# A nanobody against the helices and loop of a Robiginitalea GTPase

An arginine on a loop between two helical stretches is the landmark of the site studied here, a richly charged patch on a GTPase from Robiginitalea. The binder is a nanobody of 112 residues, numbered sequentially along its chain rather than by an antibody convention. All structures and outcomes are computed, and none has been confirmed by experiment.

Target sequence: MNTEFLEEDGTLVFVYNADTGWRQAFWDTLHKYMRPDTYGCNLCKLTHGPIGPRESWRAFLQAVDRPVHFLHRDEYRQLQAEKDLEAVALPAVLQVRSGHLRILLSARELNAVKRLEVLVDVLRERLA

Starting nanobody: EVQLVESGGGLVQAGGSLRLSCVASGINSNLDFAAWYRQPPGNERDWVATIIGSITDYADSVKGRFTVSRDNAKNTLYLQMNSLEPEDTATYYCWDFRRDIWGQGTLVTVSS

In silico complex, binder last:
């Protein structure tokens, strides 16, 4: 996989707790069971609606003053193996620092967030 | 070892106010990442409020009536509850979600 994003200090890395193709699987699961809480990717649920990224999420990403990179769970597992990285519980927000990834928001922190607006506020505070 | 102890619960008339406290004990026991939950009699725990750093969020049913705050010098999280309703009757729990530690709870009973 392309790992050039690790070369730019300060890059934000959003790692979904969902494999590539998660949007179709998520909405199929929601429709089939009518239980949004059965899907395990809170970052996905907060940032996306049925037709794609929520507007306020898109606006936040456009305003961020640093590079942003997205990984799915399967892509992170591949990166972890290739770069001998420590296990990180997902979902996670990571930041490139000195060629390494540090946790900016952990899975426990992300899963405690109930609203997208709160996620955006927390991210702004952590990046300040 | 970190422990959480809630206090301030009791019996109050509808329309009244209470302030709950959650005191964290132990070294490095700040409550930067904490939440309040409540469990009405015979029901599951419901989310009430969250504090993450300086950011707070509230369940719709309590927004405008409840306020979470923190005193870092005392390692104490507060829940100020105003305009209490009988439906607010529950055992209130403090949760340190970074450490995944719950307090034992404090009972709030709101009579009509």

The target's loop arginine is R115, preceded by V113 and K114. Its helices supply R108, E109 and A112 on one side, and V118, D121, V122, E125 and R126 on the other. In the starting model, the nanobody's CDR2 loop lies along the stretch from R115 to E125, while CDR3 meets R108, E109 and A112. F33 of CDR1 sits against E109 and R126, and the framework residue W47 rests on K114.

Each step mutates the parent sequence, meaning the best design so far, and is compared with it.

## The edge of CDR3 and the face of CDR2

The first step is R99->Y, in CDR3, where the nanobody's arginine only grazes the target's R108. The mutant is much less likely to bind, by the model, and has no reliable placement on the target. So slight a contact does not explain the loss, although the charge at this position may matter to the loop itself.

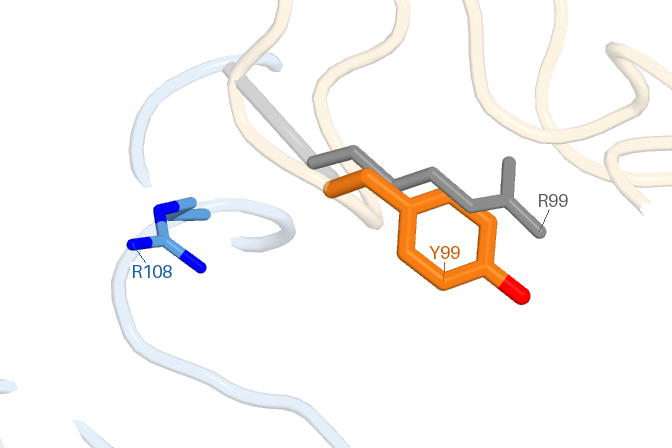
R99->Y beside the target's R108, with the old side chain in gray, the new one in orange and target residues in blue. These views use one predicted model apiece and draw its polar contacts as dashes; the discussion ignores those that don't recur across predictions.

S54->R replaces a CDR2 serine that hydrogen-bonds to the target's E125. It is expected to reduce affinity, and the model cannot settle on a bound arrangement. Arginine could in principle pair with glutamate, but it is probably too long for a spacing that suits a short hydroxyl group.

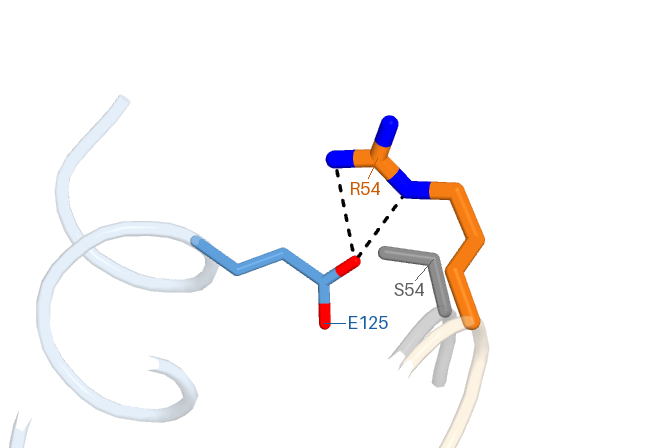
S54->R, shown with E125 of the target.

Further along CDR2, D57->L removes an aspartate that forms a salt bridge with the target's R115 and leans against V118. The result is a large predicted loss, with no dependable model of the complex. A likely reason is that leucine brings nonpolar bulk beside a charged group and can offer it no hydrogen bond.

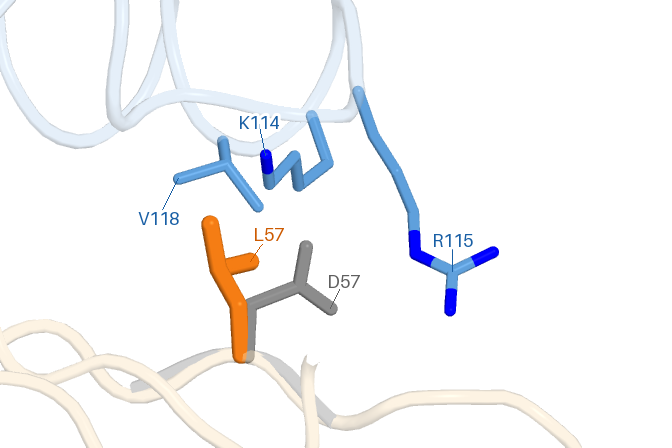
D57->L overlaid on the parent's pose, with the target's K114, R115 and V118.

I55->R changes the CDR2 isoleucine that rests against the target's D121 and V122. It is predicted to be severely damaging, and the nanobody's position becomes uncertain. Despite the acidic residues nearby, a long, charged side chain seems a poor replacement for a compact hydrophobic cover over V122.

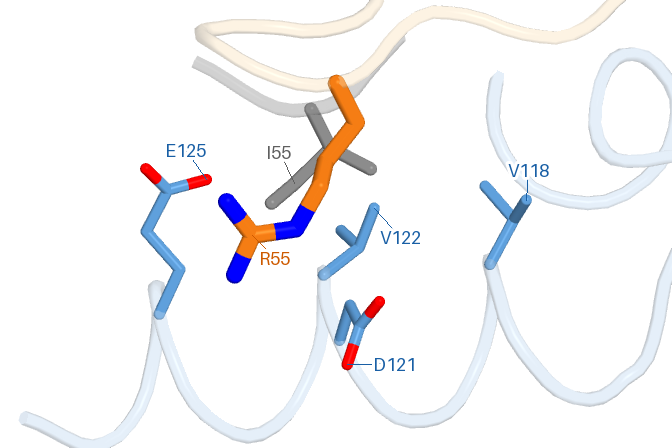
I55->R among the target's V118, D121, V122 and E125.

R98->K keeps the positive charge of a CDR3 residue that makes a backbone hydrogen bond to the target's R108. The mutation is predicted to diminish binding and yields no trustworthy docking. Lysine has the same backbone as arginine, so the original contact does not account for the result.

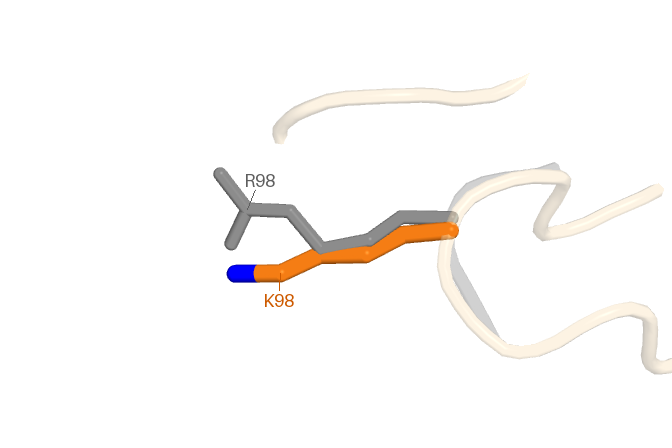
R98->K, with no target residue near enough to be drawn.

I55->G strips away the nanobody side chain lying against D121 and V122 of the target. Affinity is expected to fall sharply, and the complex is left unresolved. Glycine presumably uncovers the valine and also makes CDR2 more flexible.

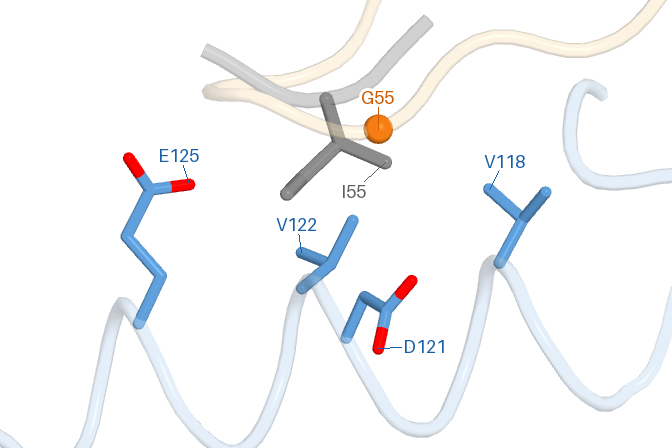
I55->G, with target residues V118, D121, V122 and E125.

Another CDR2 isoleucine touches the target's V122, and I52->T makes it smaller and more polar. This is a large predicted loss, again without a credible bound structure. Threonine retains the branching of isoleucine, which suggests that the missing ingredient is hydrophobic surface against the valine.

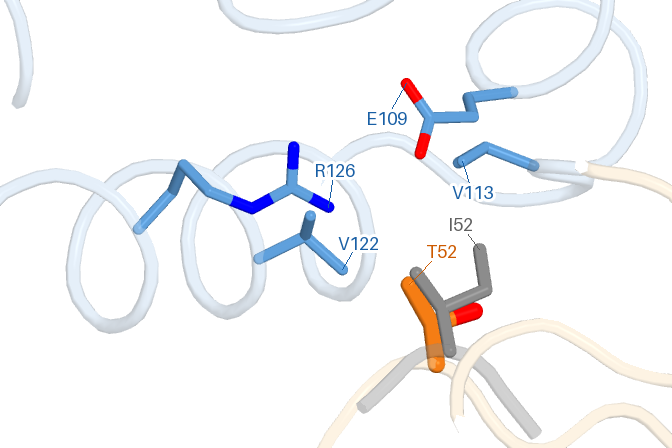
I52->T, surrounded by the target's E109, V113, V122 and R126.

## The loops facing R108, R115 and E125

R98->Y puts an aromatic ring on the CDR3 residue whose backbone bonds to the target's R108. It is predicted to be highly damaging, and the model finds no convincing place for the nanobody. The broad, rigid ring may be hard to accommodate near the target's E109 and R126.

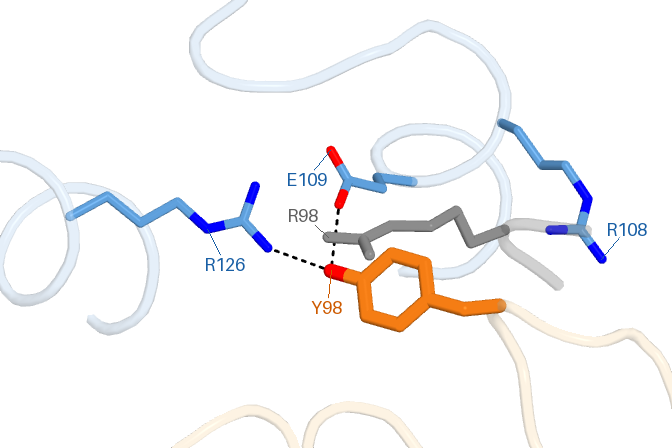
R98->Y near R108, E109 and R126 of the target.

R99->M substitutes a long but neutral side chain for the CDR3 arginine that brushes the target's R108. This variant is less likely to bind, by the model, and its orientation is unclear. With both tyrosine and methionine faring badly, the loss of positive charge is a plausible common cause.

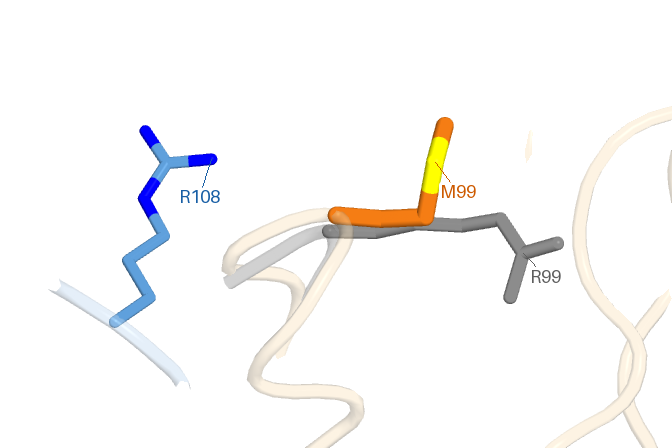
R99->M next to the target's R108.

D57->V places a branched hydrocarbon where the nanobody's aspartate meets the target's R115 and V118. It is expected to reduce affinity greatly, and no firm binding geometry emerges. As with leucine, the inference is that a nonpolar group beside R115 costs more than any contact with V118 could repay.

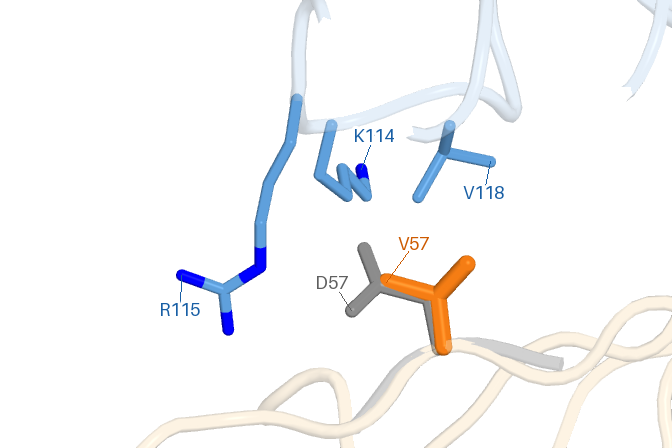
D57->V superimposed on the parent's pose, with target residues K114, R115 and V118.

I55->N exchanges the CDR2 isoleucine on the target's D121 and V122 for a polar residue of similar size. The predicted loss is clear, though milder than with arginine or glycine, and the complex cannot be modelled with confidence. Asparagine may preserve some of the shape while lacking the hydrophobic character that suits V122.

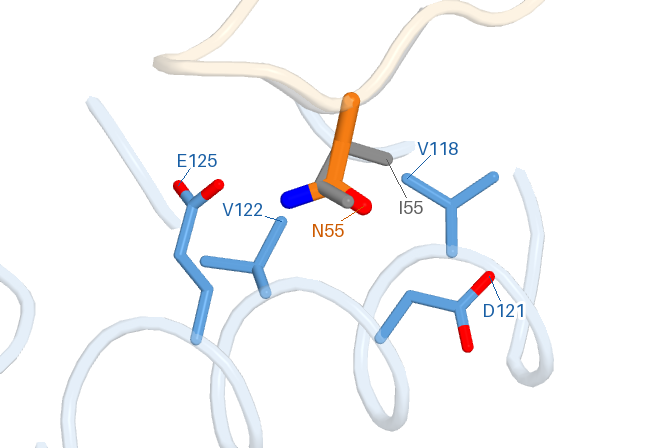
I55->N laid over the parent's pose, with the target's V118, D121, V122 and E125.

R99->K retains a long, basic side chain at the CDR3 position that skims the target's R108. It is predicted to be tolerated, with no real gain, so the parent sequence stays. Lysine makes the same glancing contact. The series points to a preference for positive charge, although proximity to another arginine does not explain why.

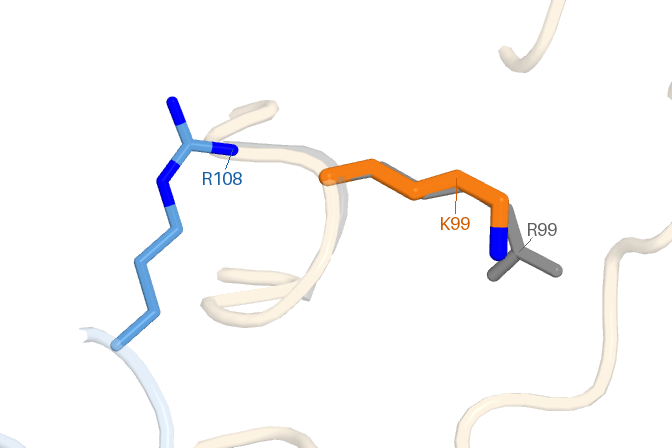
R99->K alongside R108 of the target.

G53->N adds a side chain to a CDR2 glycine that is only marginally in touch with the target's E125. Binding is predicted to diminish steeply, and no well-defined complex is obtained. The loop may need glycine's small size or backbone freedom to position the neighbouring I52, S54 and I55.

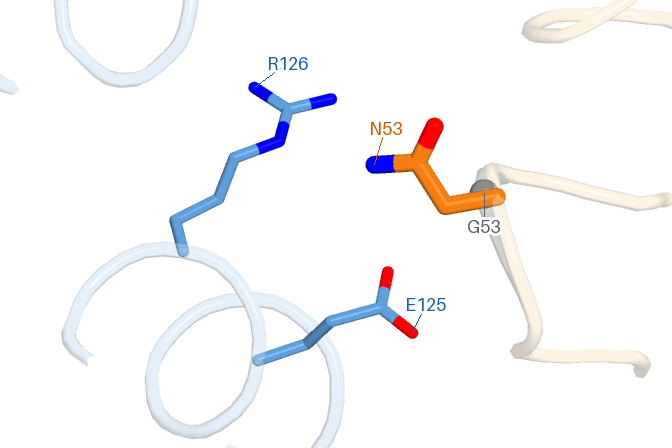
G53->N overlaid on the parent's pose, with the target's E125 and R126.

## CDR1 and CDR3 around E109

F33->A removes the CDR1 ring that lies against the target's E109 and R126. The mutation is expected to enhance affinity substantially, and this variant becomes the parent sequence. Alanine still touches E109 but no longer reaches R126. Salt bridges appear elsewhere, from the nanobody's D32 to R126 and from its R98 to E109, although D32 also comes close to the like-charged E109. The ring probably obstructed this charged patch, and its removal appears to let complementary side chains meet.

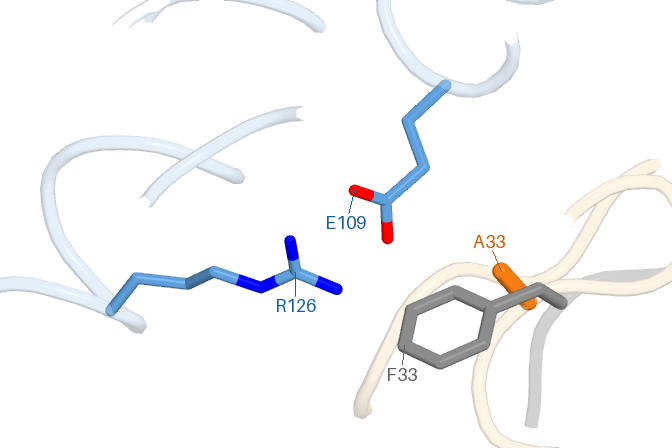
F33->A, with E109 and R126 of the target.

In the new parent sequence, R98 of CDR3 keeps its backbone bond to the target's R108, pairs with E109 and sits near the like-charged R126. R98->F replaces it with a nonpolar ring. The mutation is predicted to be severely damaging, leaving the binding mode undetermined. Phenylalanine cannot form the salt bridge, but tyrosine also fared badly before that bridge existed, so aromatic bulk is the likelier problem.

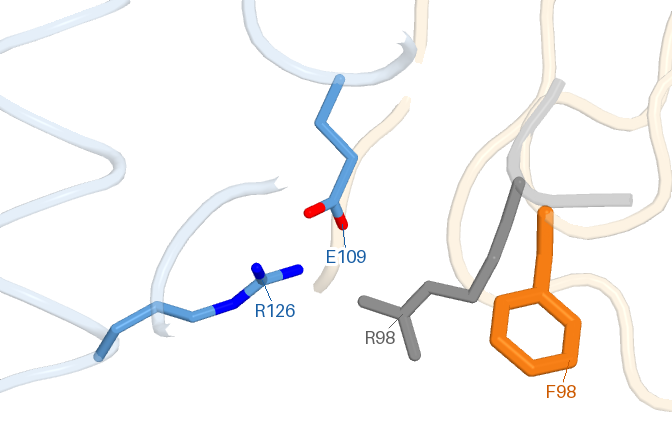
R98->F beside the target's E109 and R126.

R98->A cuts back the same nanobody arginine, with its bonds to R108 and E109 and its proximity to R126, to a methyl group. Predicted binding is essentially unchanged, and the mutation is not carried forward. Alanine retains only a faint contact with R108. Losing the attraction to E109 may be offset by relief from the repulsion of R126. The arginine is thus dispensable in this parent, while the earlier loss with lysine remains unexplained.

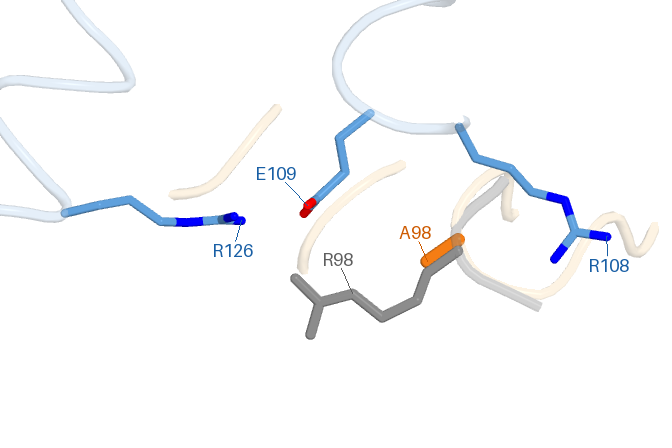
R98->A, with target residues R108, E109 and R126.

F97->L reduces the CDR3 side chain that rests on the target's E109 and A112 while keeping it hydrophobic. It is predicted to boost binding and joins F33->A in the parent sequence. Leucine stays against A112, gives up the E109 contact and makes a backbone hydrogen bond to R108. In addition, the nanobody's T50 now touches A112 and hydrogen-bonds to its backbone, and W95 settles against R108. The smaller side chain seems to let the nanobody sit closer to this helix.

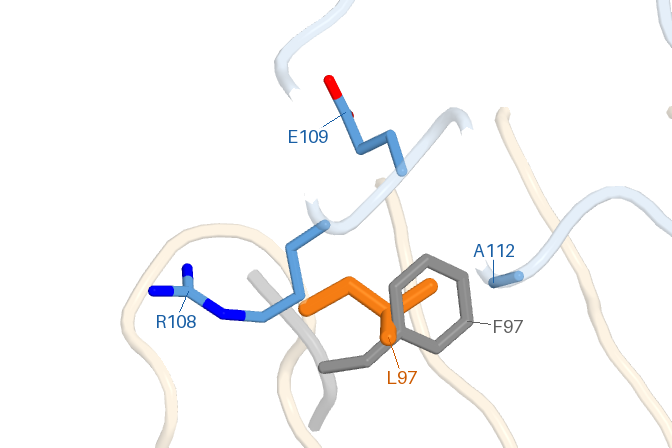
F97->L among the target's R108, E109 and A112.

## CDR2 along R115 and V122

D57->S gives a small, neutral, polar side chain to the CDR2 position that pairs with the target's R115 and touches V118. The change is predicted to be neutral, and the parent sequence keeps its aspartate. Serine preserves the V118 contact without the salt bridge, so that bridge is not essential here. Polarity may matter more than charge, with the caveat that leucine and valine were tried in the starting sequence and serine in an improved one.

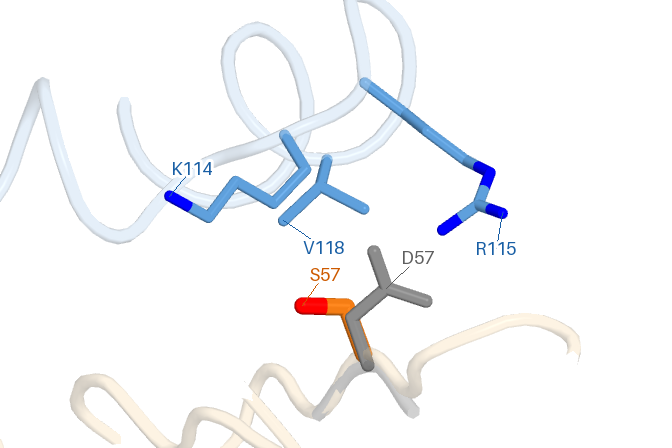
D57->S near the target's K114, R115 and V118.

I52->Y enlarges a CDR2 residue that now contacts both E109 and V122 of the target. The mutant is far less likely to bind, by the model, and cannot be placed with any assurance. Tyrosine is probably too large for the space between these residues. Together with the threonine result, this suggests a close fit for a medium-sized aliphatic side chain.

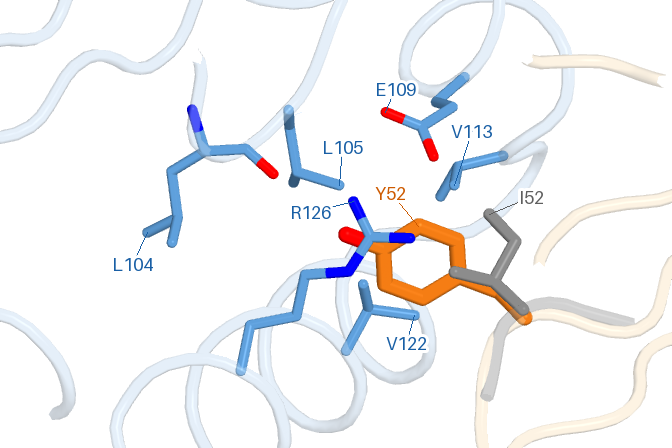
I52->Y superimposed on the parent's pose, with the target's L104, L105, E109, V113, V122 and R126.

## The resulting interface

The best design overall is F33->A/F97->L, a large predicted gain over the starting nanobody, with an interface modelled at moderate confidence.

Final sequence: EVQLVESGGGLVQAGGSLRLSCVASGINSNLDAAAWYRQPPGNERDWVATIIGSITDYADSVKGRFTVSRDNAKNTLYLQMNSLEPEDTATYYCWDLRRDIWGQGTLVTVSS

Both retained mutations replace a phenylalanine near the target's E109 with something smaller, and most of the new contacts come from residues that were never changed. In the final model, the nanobody's D100 also forms a salt bridge with R108, while its framework K63 lies near the like-charged R115.

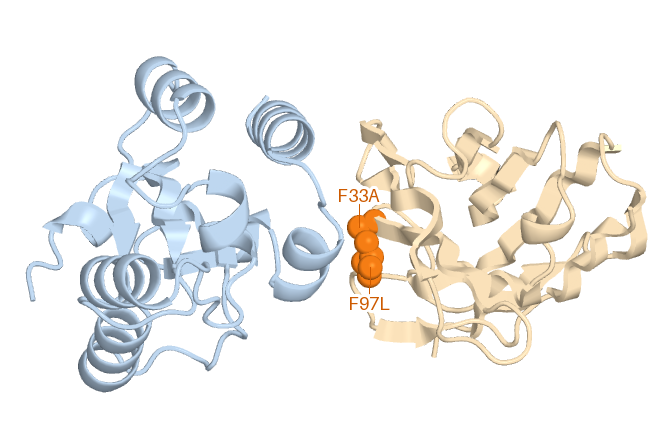
The whole final complex, with the target in pale blue, the nanobody in pale orange and the side chains that differ from the start as orange spheres.

## What the target wants from a binder

The predictions favor compact hydrophobic side chains over the target's V122, supplied by isoleucines at binder positions 52 and 55. Between them, glycine at 53 and serine at 54 suit the approach to E125. Position 57, facing R115 and V118, is best kept small and polar, as aspartate or serine. Framework W47 lies against K114 in both the starting and final models, though its contribution is untested.

Around the target's R108, E109, A112 and R126, the predictions favor leaving room. Alanine at binder position 33 and leucine at 97 go with a closer network of contacts from D32, T50 and W95. Position 98 accepts arginine or alanine, and position 99 prefers arginine or lysine.

The choices to avoid, by the model, are aromatic rings at binder positions 33, 52 and 97 to 99, nonpolar side chains at 57, and smaller or polar replacements for the isoleucines. Arginine at 54 or 55 is also disfavored despite the target's nearby acidic residues, which suggests that complementary charge helps only where the side chain fits.